# A minibinder against a Bacillota histidine phosphatase family protein

The target was a histidine phosphatase family protein from Bacillota, possibly a single domain of it. The site combined a short helical stretch with neighbouring loops, offering hydrophobic side chains, charged groups and exposed backbone.

Target sequence: MTIYFVRHGKEEEGFRGGWSQIGLSNEGKRQAKLLAEYLYRNKERFNITRIISSDLNRAKETAFYIAKKFEMKVELNQEWREHNNGIMAGMSNEEAETSFPGLYFNTLGMDERYLEGESPREFLNRIEKTFYNLVDEVSAQNEDILVVTHGGVINIIYHLVKEIEWTNKNKVFKAQNTSIHKSEVDKGKIKMTLSKYIDHLN

Starting binder, 82 residues: MSREEFRIKVNGHTYRLVAEEGEPMTATREASGAVPTADEVEAIMRELMRDPAGKAFLQRVAKRRGQNINDLFRQLLAAANQ

The predicted pose of the binder on its target:
Amino acid sequence: MTIYFVRHGKEEEGFRGGWSQIGLSNEGKRQAKLLAEYLYRNKERFNITRIISSDLNRAKETAFYIAKKFEMKVELNQEWREHNNGIMAGMSNEEAETSFPGLYFNTLGMDERYLEGESPREFLNRIEKTFYNLVDEVSAQNEDILVVTHGGVINIIYHLVKEIEWTNKNKVFKAQNTSIHKSEVDKGKIKMTLSKYIDHLN
Amino acid sequence: MSREEFRIKVNGHTYRLVAEEGEPMTATREASGAVPTADEVEAIMRELMRDPAGKAFLQRVAKRRGQNINDLFRQLLAAANQ
């Protein structure tokens, strides 16, 4: 059984991310189209039977390019969202520097929340639960699934699979926009068998 | 040395915020002097950020202390959890 993780296409610059609803830039749309065409052209290799996506606009828009090509529906699930940066979601960089100078996800303690947001520990716990529930589901149903999500989420998944302690202080496993990451589930073992795949952008 | 106050009405209650140099920022319900709960702190901070004068107050206090507005939020939460 296989779970493919994809980071959404590039969003508009100049704003904080997290639970931002800012959608794909023109470059992001181009990336998503290339990804969709590549996955479809190589569908014997990428035998996708379900598409799940974070419901944030940039992820949802990326997933819809793929879903349209495959003539499939997208299952939206907010549990696949990026870290909830609360009141800072989609805030212009200028406003963030005025009201929240020096505040970034990696400056929080593990149990410190953004106003109206979640702590790093809450983010980790949400993704851990969501990921292992999906692993159990695909194991029971023998399905290959594509999940469109975010860089912070994919980084946590690498830590979980490689059994490395995750902290919010460093993003150890970086994911480029529209990169493909393959996890294989076999007899209760999970491993990453394709990492940081971006051939569709060349 | 410096001491600033700000009053804001949230869900029918008036809260008095006090920023005094050398002390954590505090919030109290004006009618009773009670410390707001964690849920009330969240609501107070939300309304301050929506109110131009309230936001300016938070920015001024945070800047004077070399902090950001989320640091002020955490100070009020710490008091609520004591």

All structures and binding changes here were predicted by a computational model, and none was measured. Each round made substitutions in the binder's best design so far and was compared with that design.

## Helix 3 and its approach

Round 1 combined p.Lys55Tyr, p.Asn68Gln and p.Asn70Trp. Lys55 had formed a salt bridge with target Glu95, and Asn68 had rested on target Phe100 and Pro101. Asn70 had lain against target Phe100, Leu103 and Tyr114, hydrogen bonding to the backbone of Arg113 and Leu115. Predicted affinity decreased sharply, and the model found no reliable docking. A bulky indole may not have fitted at position 70, though any of the substitutions could have contributed.

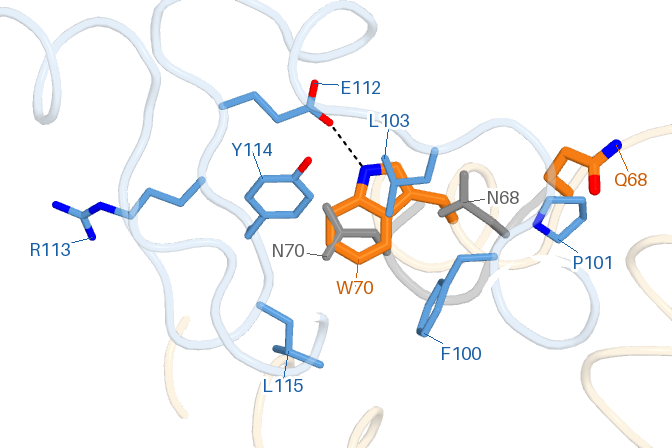
Binder p.Asn70Trp and p.Asn68Gln near target Phe100, Pro101 and Tyr114, with old side chains gray, new ones orange and target residues blue. The close-ups each come from a single predicted structure, whose polar contacts are dashed; only those that persist from model to model count as bonds in the text.

Round 2 paired p.Asn70Leu, at the same backbone-binding position, with p.Phe73Leu, whose ring had touched target Tyr114 and Leu115. The variant was far inferior by the score and could not be placed convincingly. Leucine has neither an amide nor a ring, and either loss may have mattered.

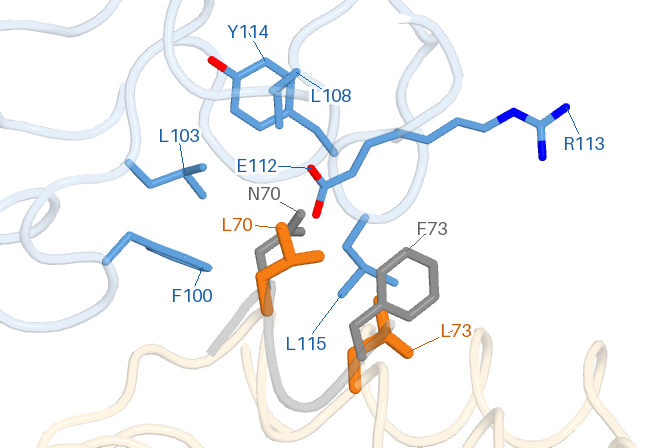
Binder p.Asn70Leu and p.Phe73Leu beside target Phe100, Tyr114 and Leu115.

Round 3 made p.Asn70Gln alone, lengthening the amide side chain that met the target's Arg113 and Leu115 backbone. Predicted affinity increased, and the substitution was carried forward. Gln70 kept those hydrogen bonds and the packing on target Phe100 and Leu103, leaving Tyr114 but adding a hydrogen bond to Glu112. Binder Asn68 gained a bond to the target's Pro101 backbone, while binder Glu42 lost its bond to the Glu116 backbone and binder Arg74 its packing on Glu112. The extra methylene probably brought more polar partners within reach.

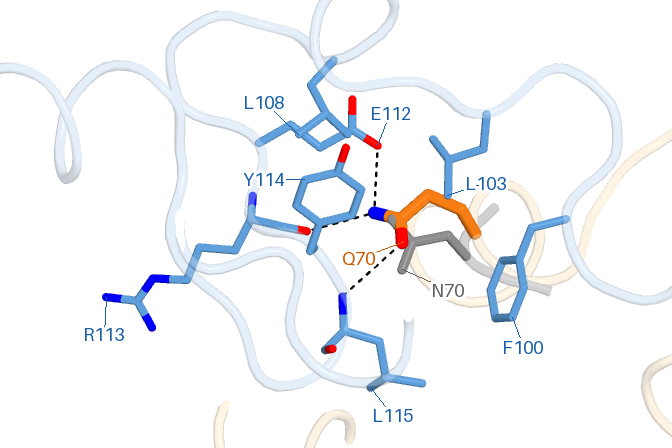
Binder p.Asn70Gln among target Phe100, Leu103, Glu112, Arg113 and Leu115.

Round 4 introduced p.Ile44Val and p.Phe73Tyr. Ile44 had made no persistent target contact, and Phe73 now leaned on target Leu115 alone. This design was superior by the score, so both were kept. Val44 stayed clear of the target and Tyr73 still met Leu115, so the contacts neither explained the gain nor assigned it to one substitution.

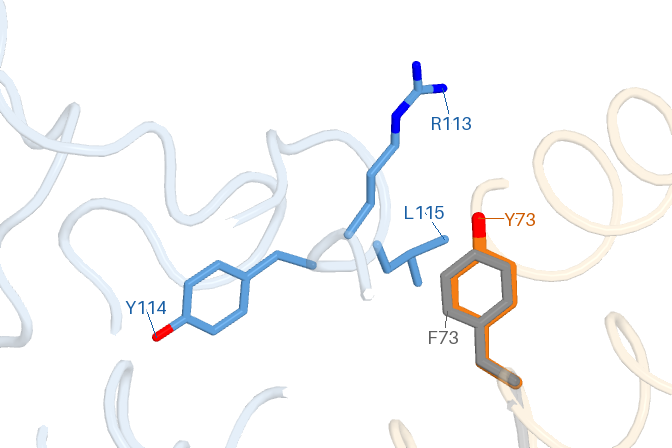
Binder p.Phe73Tyr beside target Arg113, Tyr114 and Leu115.

## Helices 1 and 2

Round 5 brought p.Ala38Pro, p.Glu47Asp and p.Leu48Met to helix 1, at positions without lasting target contacts. The set was computed to be favorable and was retained. The new residues also stayed off the target, and binder Arg46 lost its salt bridge to target Glu116. An effect on the binder's own shape was possible, but the contacts offered no explanation.

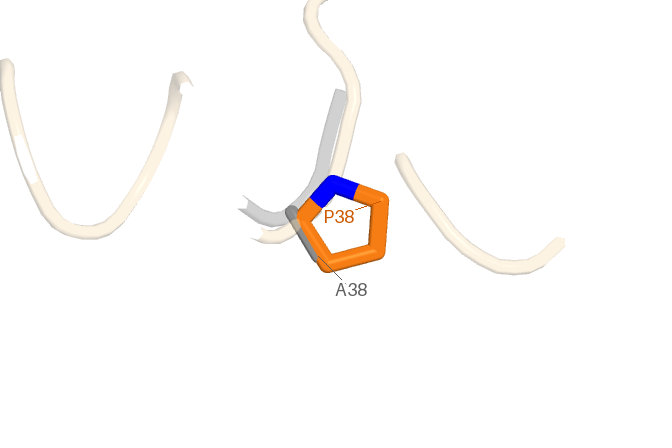
Binder p.Ala38Pro, with no target residue close enough to be drawn.

Round 6 tested p.Arg50Leu, p.Gln59His and p.Gln67Tyr. By then Arg50 formed a salt bridge with target Glu116. Gln59 touched target Thr98 and hydrogen bonded to Ser99, while the binder's loop residue Gln67 only grazed target Pro101. Predicted affinity was much lower. His59 still bonded to Ser99 and packed there instead of on Thr98, but Leu50 and Tyr67 held no contact. The missing salt bridge was a plausible, unisolated cause.

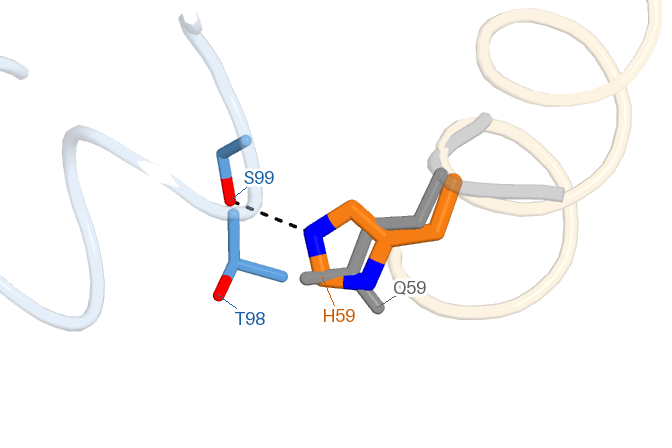
Binder p.Gln59His next to target Thr98 and Ser99.

Round 7 applied p.Glu42His and p.Arg46Asn. Glu42 had regained its hydrogen bond to the target's Glu116 backbone, and Arg46 lay against that same residue. The variant was expected to be a much weaker binder. His42 packed on target Arg113, and Asn46 touched Glu116 and bonded to its backbone. Binder Asp39 and Tyr73 picked up target Arg113, and binder Arg74 packed on Glu112. However, binder Met49, Lys55 and Gln59 lost their links to target Phe100, Glu95 and Ser99, respectively. The binder seemed to have shifted toward one edge of the site at the other's expense.

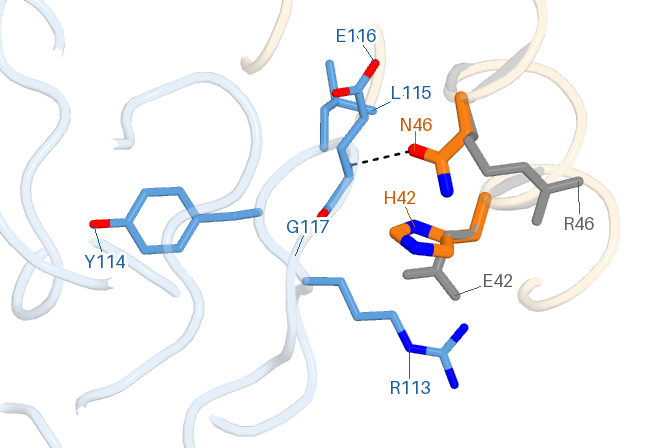
Binder p.Glu42His and p.Arg46Asn near target Arg113 and Glu116, with the old binder laid onto the new pose.

Round 8 changed only the residue bonded to the target's Glu116 backbone, with p.Glu42Trp. It was computed to be strongly unfavorable. Trp42 spread across target Arg113, Leu115, Glu116 and Gly117, but the hydrogen bond was gone. Broader packing apparently could not replace a carboxylate that accepted a backbone bond and sat near a positive arginine.

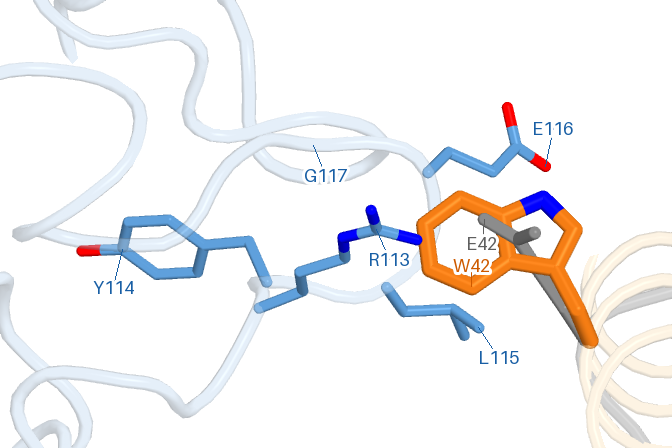
Binder p.Glu42Trp against target Arg113, Leu115, Glu116 and Gly117.

## Around target Leu115 and Glu116

Round 9 made p.Tyr73Ile, replacing the ring that rested on target Leu115. Predicted affinity decreased steeply. Ile73 still touched Leu115, yet binder Glu42 and Gln70 lost their hydrogen bonds to the target backbone at Glu116 and Leu115, respectively. The ring probably helped seat these neighbours in a way that a shorter, branched side chain could not.

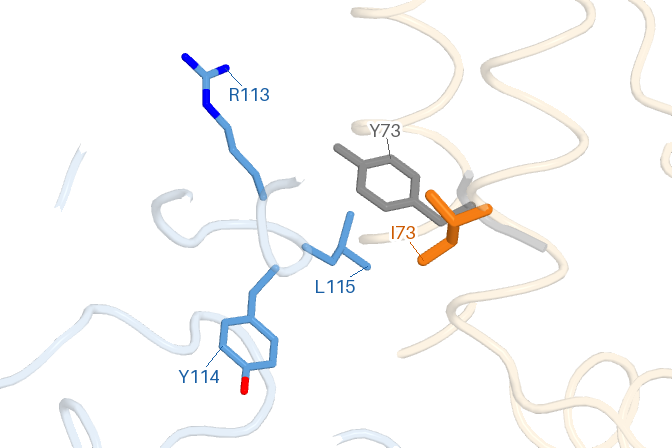
Binder p.Tyr73Ile beside target Arg113, Tyr114 and Leu115.

Round 10 combined p.Arg46Lys, p.Met49Val and p.Arg50Glu. Arg46 had packed on target Glu116, Arg50 had paired with its charge, and Met49 had spanned target Ile87 and Phe100. The result was far inferior by the score. Lys46 kept its contact, but Val49 reached only Ile87 and Glu50 disengaged. Binder Ile69 stopped packing on target Ser99, while binder Arg74 began packing on Glu112. Both the shorter hydrophobic side chain and an acid placed near Glu116 may have hurt.

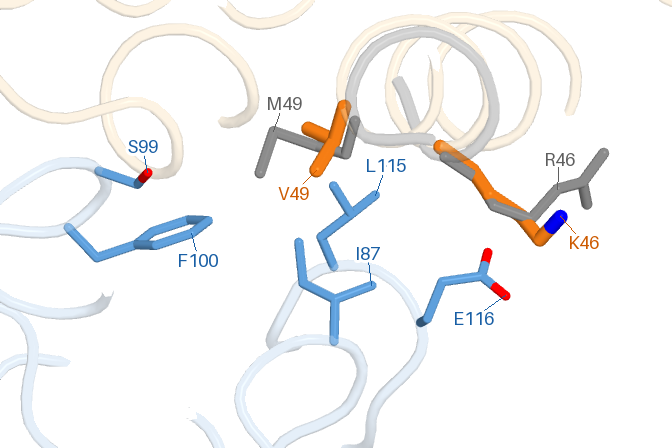
Binder p.Met49Val and p.Arg46Lys near target Ile87, Phe100 and Glu116.

## The binder loop and the start of helix 3

Round 11 tried p.Asn68Gln with p.Gln70Pro. Asn68 had covered target Phe100 and Pro101 and bonded to the latter's backbone. Gln70 had hydrogen bonded to target Glu112 and the Arg113 and Leu115 backbone. Predicted affinity was far lower, with no trustworthy complex. Proline cannot supply those side-chain bonds, although the longer residue at 68 may also have interfered.

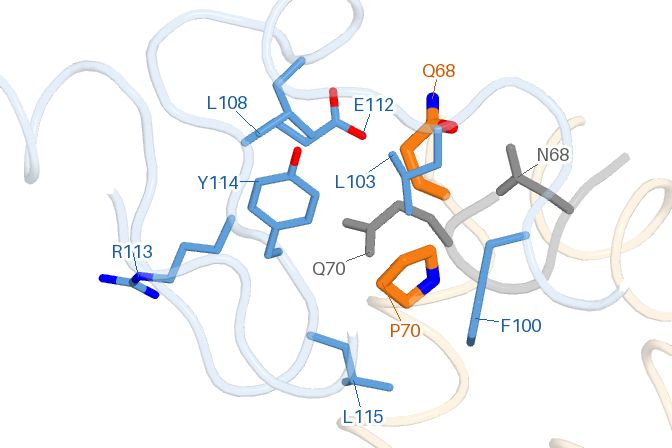
Binder p.Gln70Pro and p.Asn68Gln near target Phe100, Glu112 and Leu115.

Round 12 made p.Lys55Asn, p.Asn68Thr and p.Gln70Asn, altering the residues that held target Glu95, Pro101 and the Arg113 and Leu115 backbone, respectively. This was computed to be highly unfavorable, and the docking became uncertain. Asn70 had been tolerated in the starting design, which suggested that the changes at 55 or 68 contributed.

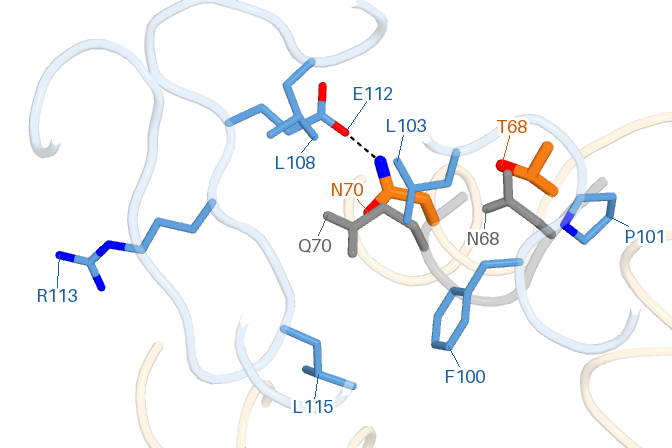
Binder p.Gln70Asn and p.Asn68Thr near target Phe100, Pro101 and Arg113.

Round 13 paired p.Ile69Leu with p.Arg74His. Ile69 had packed on target Ser99 and Phe100, with a main-chain hydrogen bond to the Ser99 backbone, and Arg74 had formed a salt bridge with target Glu112. The model expected a far weaker binder. Leu69 preserved its predecessor's contacts, whereas His74 merely touched Glu112. Binder Gln70 left target Phe100, and binder Arg46 recovered its salt bridge to Glu116. Histidine, shorter and mostly neutral, was the likelier culprit, though it was not tested alone.

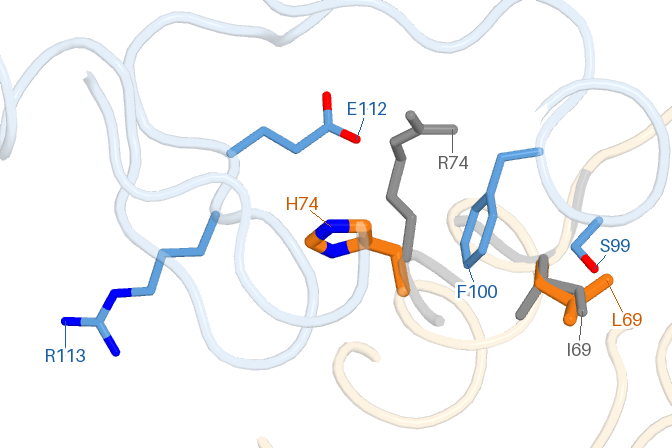
Binder p.Ile69Leu and p.Arg74His near target Ser99, Phe100 and Glu112.

Round 14 introduced p.Ile69Met, p.Gln70Glu and p.Tyr73Asn. The old residues had together covered target Ser99, Phe100, Leu103 and Leu115, with Gln70 also bonding to Glu112. Predicted affinity decreased greatly, and no dependable binding arrangement emerged. Glu70 would lack the amide's donor and could repel target Glu112, while Asn73 removed the ring, so several causes were plausible.

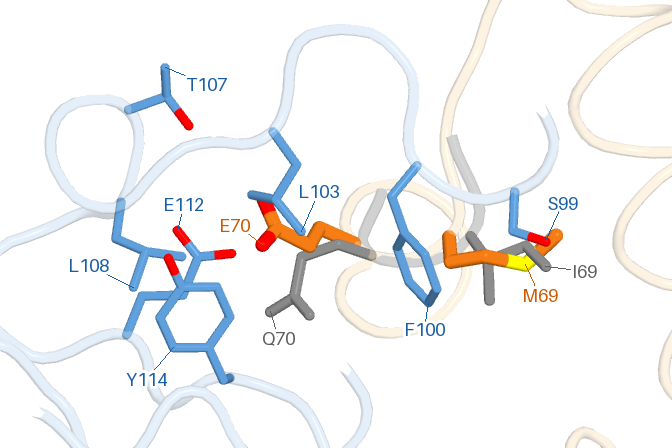
Binder p.Gln70Glu and p.Ile69Met near target Ser99, Phe100 and Glu112, with the variant laid onto the earlier design's pose.

## The edges of the site

Round 15 combined p.Glu42Lys and p.Gln59His. Glu42 had bonded to the target's Glu116 backbone, and Gln59 had engaged target Thr98 and Ser99. By the score, the variant was greatly inferior. Lys42 only brushed target Leu115 and Glu116. His59 packed on Thr98 and bonded to its backbone instead of to Ser99, which also lost its packing with binder Ile69. As with the other replacements at 42, losing the acid may have been costly, though His59 could have shared the responsibility.

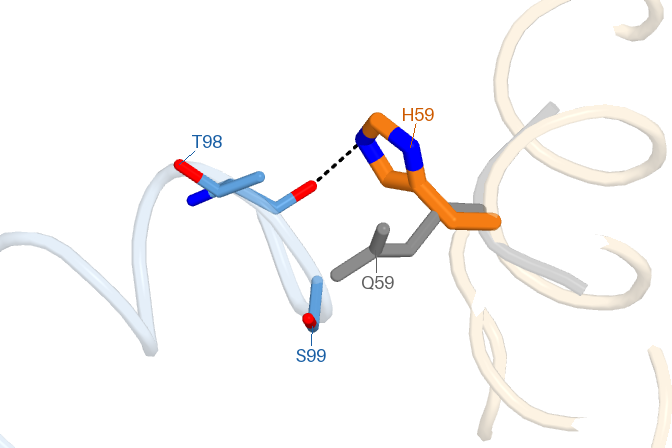
Binder p.Gln59His beside target Thr98 and Ser99.

## What the target wants from a binder

The best design overall came from round 5 and carried p.Ala38Pro, p.Ile44Val, p.Glu47Asp, p.Leu48Met, p.Asn70Gln and p.Phe73Tyr. It was far superior to the start by the score, with a confidently predicted interface.

Final binder: MSREEFRIKVNGHTYRLVAEEGEPMTATREASGAVPTPDEVEAVMRDMMRDPAGKAFLQRVAKRRGQNIQDLYRQLLAAANQ

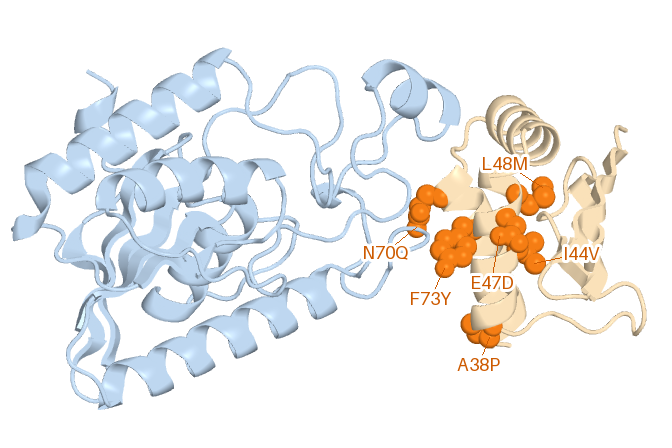
The whole final complex, with the target pale blue, the binder pale orange and side chains that differ from the start as orange spheres.

The predictions favored glutamine at binder position 70, bonding to target Glu112 and the Arg113 and Leu115 backbone. They also favored an aromatic ring at 73, over target Leu115, and glutamate at 42, facing the Glu116 backbone. Single substitutions supported each of these preferences.

The remaining evidence came from combined substitutions or contacts alone. The preferred design placed hydrophobic Met45 on target Leu115, Met49 on Ile87 and Phe100, and Ile69 on Ser99 and Phe100. Its Asn68 and Gln59 bonded to the target's Pro101 backbone and Ser99, respectively. Its positive Lys55, Arg74 and Arg50 paired with target Glu95, Glu112 and Glu116, with Arg46 also resting on Glu116.

The predictions argued against removing the amide at 70, the ring at 73 or the acid at 42, and more tentatively against replacing Asn68 or giving up those salt bridges. Extra packing did not appear to compensate for a lost, well-placed polar interaction.